A binder at this site has to cover exposed aromatic side chains, on a loop and a neighbouring helix, without stranding the backbone groups and charges beside them away from water. The target was a YbjN domain-containing protein, and the starting design was a helical minibinder of 65 residues. All structures and binding outcomes here were computed rather than measured, and may be mistaken.

Target sequence: MHPGRAAAPSRRPVSRPRKSDSGLSEEDGERDDGAPIEALEAYFEARGWACERSGEGEIIASAPGSWAQYELRGVWRPDDQVLQFLAFPDIKVAADKRGPIYEAVGLINEQLWIGHFEMWSGSGLIVFRHAVLIDNGEGEGLTLEQAEAIAEAALEECERFYPVFQFVLWGGKTPAEAISAALIDTHGEA

Starting binder sequence: NLKELQRKLRTLQILIKFVEGFLKDAIEDGDEDSARPLAKRLKFKYAREKELKKMIAEEKAREAQ

The binder's first helix lay across target W67, Y162, F167 and W170, while its second ran past the W67 loop and target D90. Each trial altered the working design, meaning the best so far. Residues cited with numbers below 60 are the binder's, and the rest are the target's.

## Trial 1: positions 1 and 45

N1->S/K45->T changed a terminal residue with no steady contact and a second-helix lysine that hydrogen-bonded to target Y162 and the W67 backbone. With these substitutions, the modelled binder appeared to bind far less tightly. It could not be placed reliably, plausibly because threonine is too short to reach the lysine's partners.

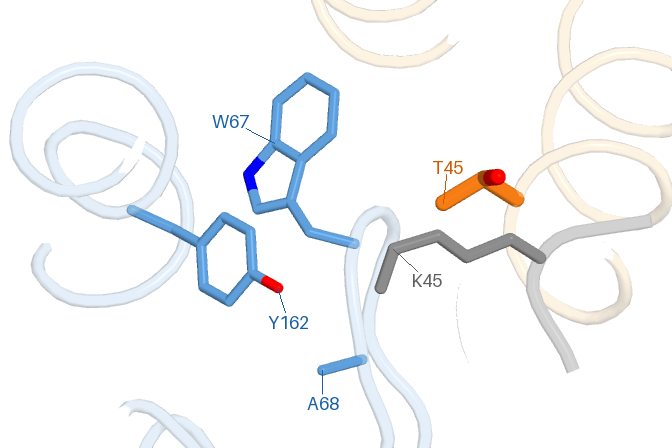
K45->T near target W67, A68 and Y162, with the old side chain gray, the new one orange and target residues blue. Dashes in these pictures mark polar contacts in a single prediction; only those that persist from model to model count as bonds in the text.

## Trial 2: positions 12, 15, 22 and 44

L12->D/L15->E/F22->L/F44->V altered three residues that touched target W67, plus F22, which rested on W170. The change seemed to hurt predicted binding badly. No convincing complex emerged. Burying two carboxylates against aromatic rings was probably costly, though the lost phenylalanines may also have mattered.

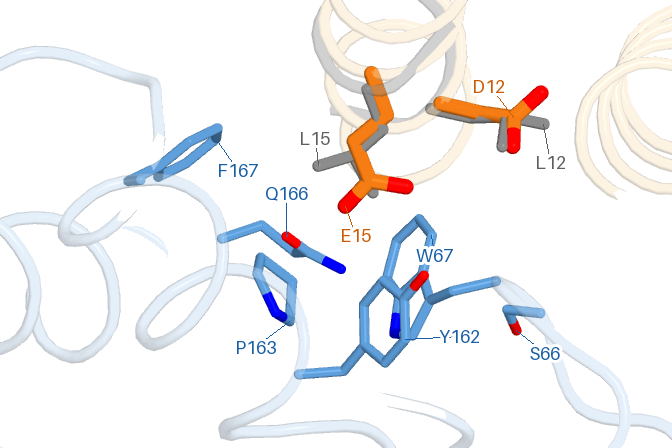
L12->D/L15->E overlaid on the earlier pose, near target W67, Y162 and Q166.

## Trial 3: positions 12 and 15

L12->V/L15->D replaced both leucines on target W67, of which L15 also reached Y162 and Q166. This binder was predicted to underperform the working design by a wide margin. Its placement was uncertain, perhaps because both side chains were shortened and one brought charge into a greasy patch.

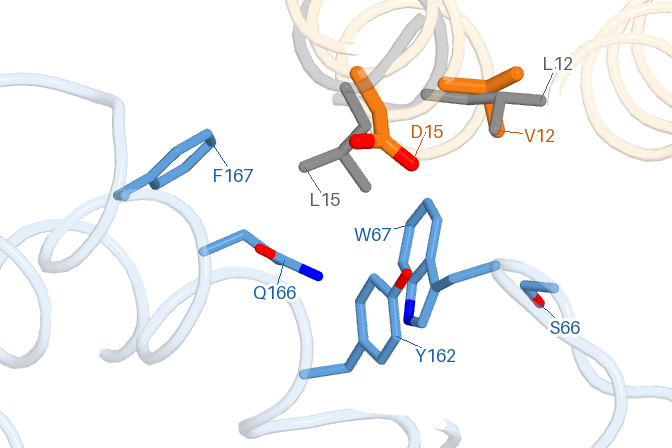
L12->V/L15->D overlaid on the earlier pose, near target W67 and Y162.

## Trial 4: positions 7 and 15

R7->Y/L15->I changed a first-helix arginine that grazed target D185 and the leucine against W67, Y162 and Q166. Afterwards, the binder was expected to show a loss in affinity. Y7 lay against D185 and T186, while I15 touched Y162, P163 and Q166 but no longer W67. Isoleucine branches nearer the backbone and may have filled this space less well.

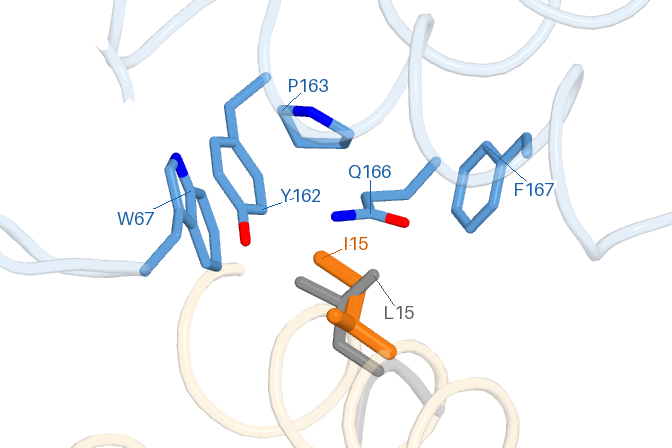
L15->I among target W67, Y162, P163 and Q166.

## Trial 5: positions 12 and 18

L12->E/F18->Y changed a leucine on target W67 and a first-helix ring covering F167, W170 and G171. On this prediction, the pair would make binding much weaker. No dependable pose was found. Charge beside W67 was a plausible cause, but neither substitution was tested alone.

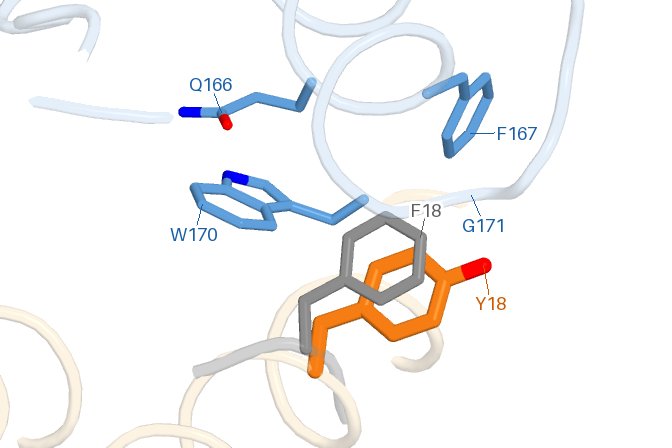
F18->Y overlaid on the earlier pose, near target F167, W170 and G171.

## Trial 6: positions 12 and 14

L12->F/I14->R replaced aliphatic contacts with target W67 and F167, respectively. With this pair, the binder appeared in the model to bind much less tightly. Its position was unresolved. A rigid ring may have crowded W67, or arginine may have suited F167 poorly.

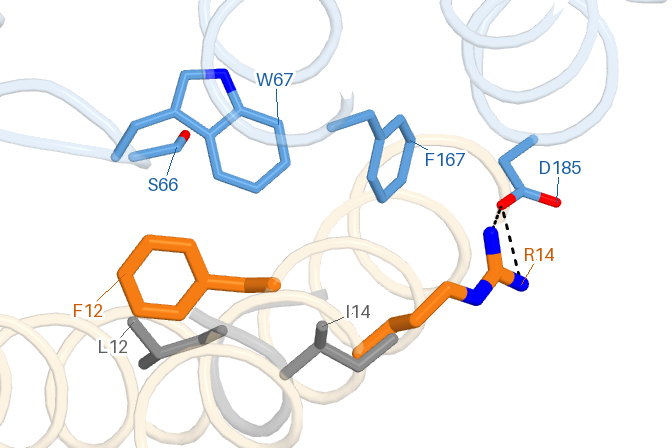
L12->F/I14->R beside target W67 and F167.

## Trial 7: positions 11 and 48

T11->I/R48->I changed a first-helix threonine on target W67 and P163 and a second-helix arginine on S66. The change seemed to hurt computed binding severely. I11 kept the same partners, I48 touched S66 and W67, and R7 gained a hydrogen bond to the A182 backbone. However, I14 left F167 and F44 left W67, suggesting that the added hydrophobic bulk disturbed existing packing.

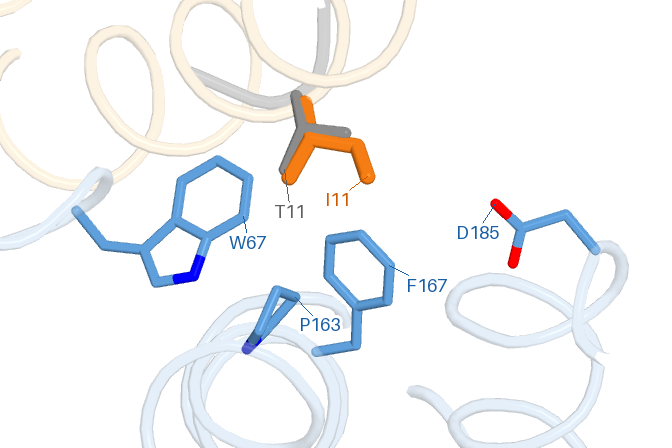
T11->I beside target W67 and P163.

## Trial 8: positions 18, 19, 37 and 41

F18->Y/V19->G/P37->Y/R41->Q spanned both helices. F18 had covered target F167, W170 and G171, R41 had formed a salt bridge with D90, and V19 and P37 had lacked steady contacts. This binder was predicted to outbind the working design, and all four substitutions were carried forward.

The pose shifted. Y18 kept its predecessor's partners and G19 brushed W170. Y37 lay against K92 and hydrogen-bonded to the D90 and K92 backbone. Q41 touched W170 and hydrogen-bonded to Y162 and to both the side chain and backbone of D90. Elsewhere, L38 reached W170 and K45 settled against Y162, while I14 slipped off F167. The new polar network probably helped, since a glutamine amide can both donate and accept hydrogen bonds, but no single substitution could be credited.

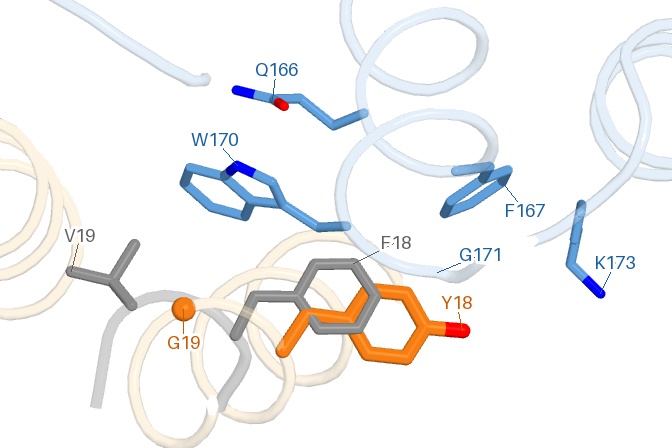
F18->Y/V19->G near target F167, W170 and G171.

## Trial 9: positions 11, 18, 22 and 37

T11->I/Y18->W/F22->P/Y37->M changed the threonine on target W67 and P163, two rings on W170, and the tyrosine bonded to D90 and K92. Afterwards, the binder was expected to show about the same affinity, so the working design stayed. I11 and P22 kept the old contacts, and W18 added K173. M37 still touched K92 but made no backbone bonds, and Q41 lost its bond to Y162. Extra packing may have offset the polar losses.

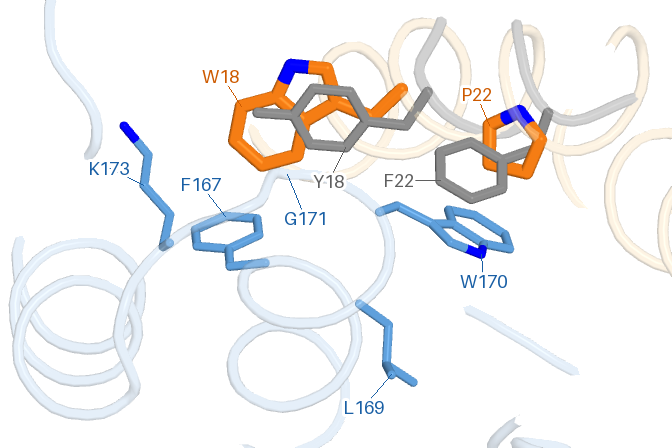
Y18->W/F22->P near target F167, W170 and K173.

## Trial 10: positions 12, 37, 44 and 48

L12->Q/Y37->D/F44->R/R48->Q replaced three residues along the target's W67 loop and the tyrosine at D90 and K92. On this prediction, the set would make binding far weaker. Q12 and Q48 hydrogen-bonded to the loop backbone, and salt bridges joined R44 to D90 and K8 to E159. Yet D37 made no steady contact, Q41 lost its backbone bond, and first-helix packing on Y162 and P163 thinned. The new polar contacts apparently could not compensate.

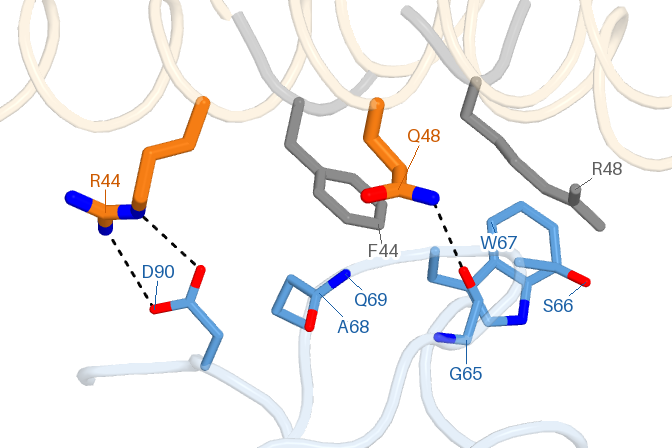
F44->R/R48->Q near target G65, S66, W67 and D90.

## Trial 11: positions 37 and 44

Y37->P/F44->R removed the tyrosine bonded to target D90 and K92 and the ring on W67, A68 and Q69. With both gone, the modelled binder appeared to bind less tightly. P37 had no steady partner, R44 only grazed Q69, and Q41 lost its hydrogen bonds. The two rings may have helped hold that glutamine in place.

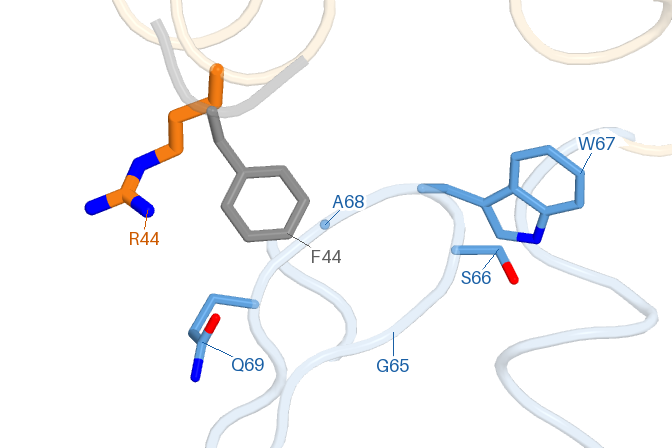
F44->R beside target W67, A68 and Q69.

## Trial 12: positions 11 and 44

T11->I/F44->Y changed the threonine on target W67 and P163 and the ring on W67, A68 and Q69. The change seemed to help predicted binding, and both substitutions joined the working design. Each kept its packing, and Y44 added hydrogen bonds to the G65 and A68 backbone. Its hydroxyl probably satisfied the loop without sacrificing ring contact, although the more hydrophobic I11 may have contributed.

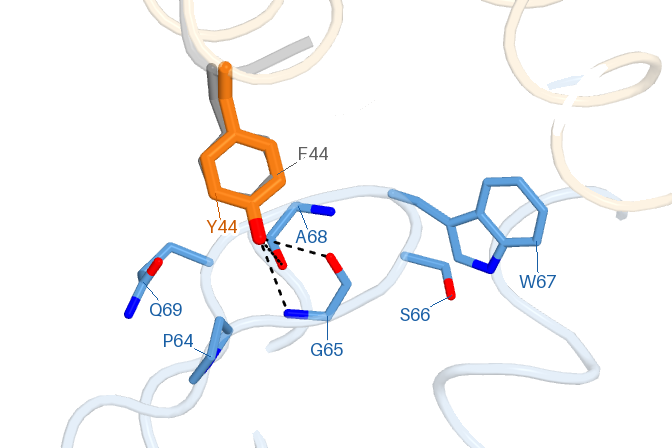
F44->Y beside target G65, W67, A68 and Q69.

## Trial 13: positions 37 and 41

Y37->G/Q41->G removed the side chains bonded to target D90, K92 and Y162. This binder was computed to underperform the working design. Although L15 gained contact with W67, neither glycine engaged the target. The missing network likely explained the loss, and glycine may also have loosened the helix.

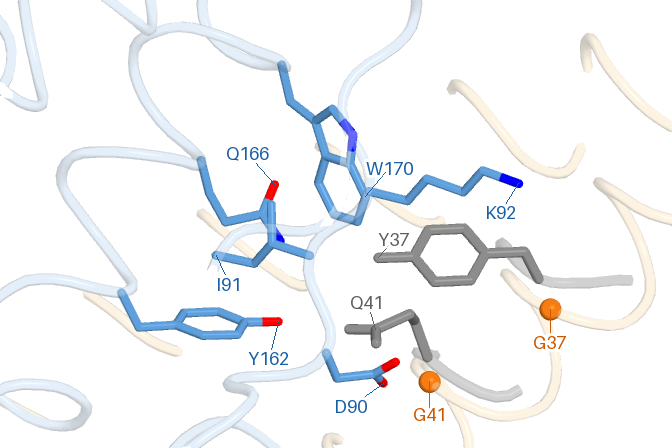
Y37->G/Q41->G near target D90, K92 and Y162.

## Trial 14: positions 12, 18, 25 and 37

L12->I/Y18->K/D25->E/Y37->P changed the leucine on target W67, the ring over F167, W170 and G171, an aspartate without steady contacts, and the tyrosine at D90 and K92. Afterwards, the binder was expected to show a large loss in affinity. I12 still touched W67, but K18 reached only W170, E25 and P37 had no steady partners, and Q41 lost its bond to Y162. Giving up both rings probably weakened two patches at once.

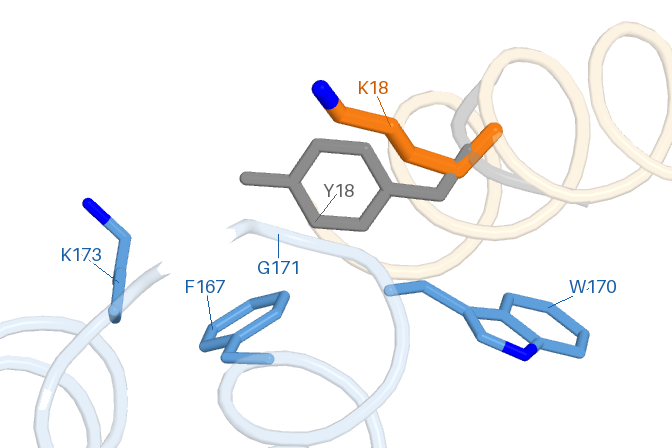
Y18->K near target F167, W170 and G171.

## Trial 15: positions 18, 41, 44 and 45

Y18->K/Q41->N/Y44->F/K45->G changed the ring over target F167 and W170 and three residues that between them hydrogen-bonded to D90, Y162 and the W67 loop. On this prediction, the set would make binding much weaker. K18 touched only W170, N41 scarcely reached D90 and Y162, F44 packed without hydrogen bonds, and G45 lost contact. Y37 also left K92, so the second helix had apparently lost most of its polar anchoring.

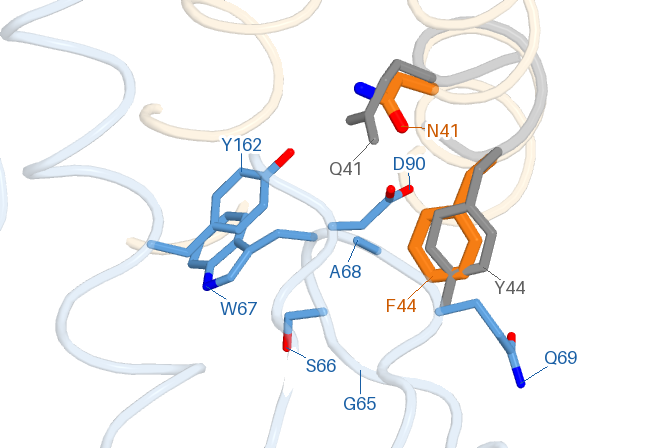
Q41->N/Y44->F near target G65, A68, D90 and Y162.

## Trial 16: positions 38 and 48

L38->Y/R48->L changed second-helix residues on target W170 and S66, respectively. With this pair, the modelled binder appeared to bind far less tightly. Y38 stayed on W170, L48 moved to W67, and Y44 traded its A68 backbone bond for one to Q69. These modest rearrangements did not explain so large a loss.

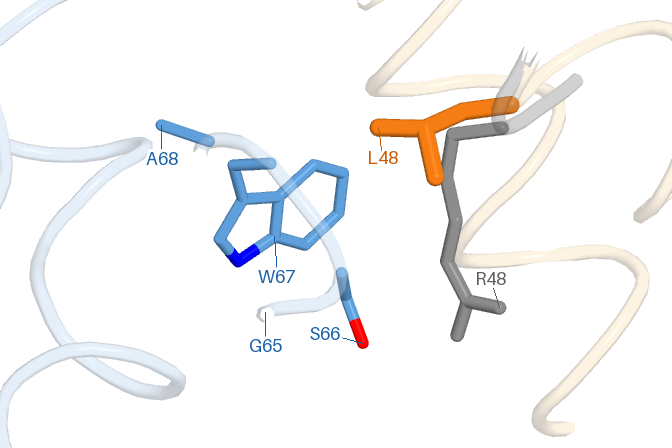
R48->L beside target S66 and W67.

## Trial 17: positions 14, 41, 44 and 45

I14->Y/Q41->D/Y44->W/K45->S changed a residue that brushed target F167 and the trio bonded to D90, Y162 and the W67 loop. The change seemed to hurt predicted binding greatly. No trustworthy pose remained. D41 may have repelled D90, while W44 lacked the hydroxyl and S45 the reach of their predecessors.

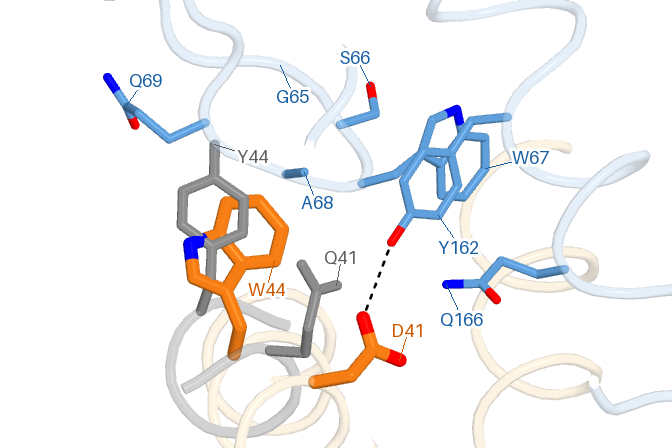
Q41->D/Y44->W near target W67, A68, Q69 and Y162.

## Trial 18: positions 22 and 40

F22->E/K40->R changed a first-helix ring on target W170 and a second-helix lysine that just reached D90. This binder was predicted to outbind the working design and replaced it. E22 still lay against W170, R40 formed a salt bridge with D90, and L15 and Y37 gained packing on W67 and D90, respectively. Arginine's broad guanidinium may have paired better with the carboxylate while glutamate's methylenes sufficed for W170, but their effects were not separated.

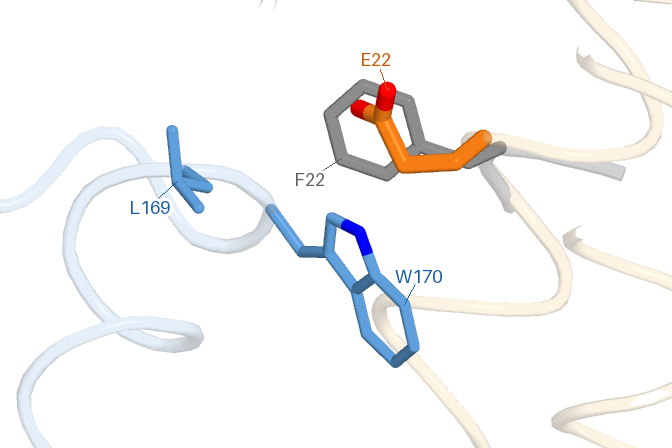
F22->E beside target L169 and W170.

## The resulting design

The best design overall carried T11->I/F18->Y/V19->G/F22->E/P37->Y/K40->R/R41->Q/F44->Y. It had a confidently modelled interface and was predicted to bind far better than the start.

Final binder sequence: NLKELQRKLRILQILIKYGEGELKDAIEDGDEDSARYLARQLKYKYAREKELKKMIAEEKAREAQ

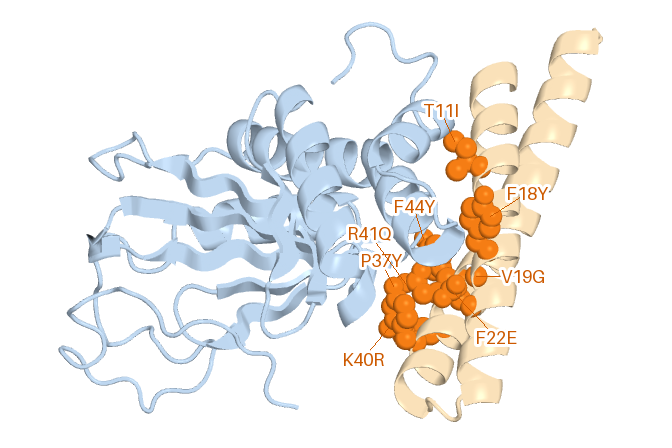
The whole final complex, with the target pale blue, the binder pale orange and side chains that differ from the start as orange spheres.

On the binder's first helix, the predictions favored aliphatic residues at 11, 12, 14 and 15 against target W67, Y162, P163 and F167, particularly leucine at 12 and 15. They also favored an aromatic ring at 18 over F167 and W170, whereas position 22 did not need one.

On the second helix, they favored side chains that both pack and hydrogen-bond: Y37 and Q41 around target D90, and Y44, K45 and R48 along the W67 loop backbone. L38 covered W170, and R40 supplied a positive partner for D90.

The predictions disfavored designs with acids at 12 or 15, lysine at 18, short side chains at 41 or 45, arginine at 44, or a replacement for R48. Because substitutions always came in groups, these preferences remained inferences about each position.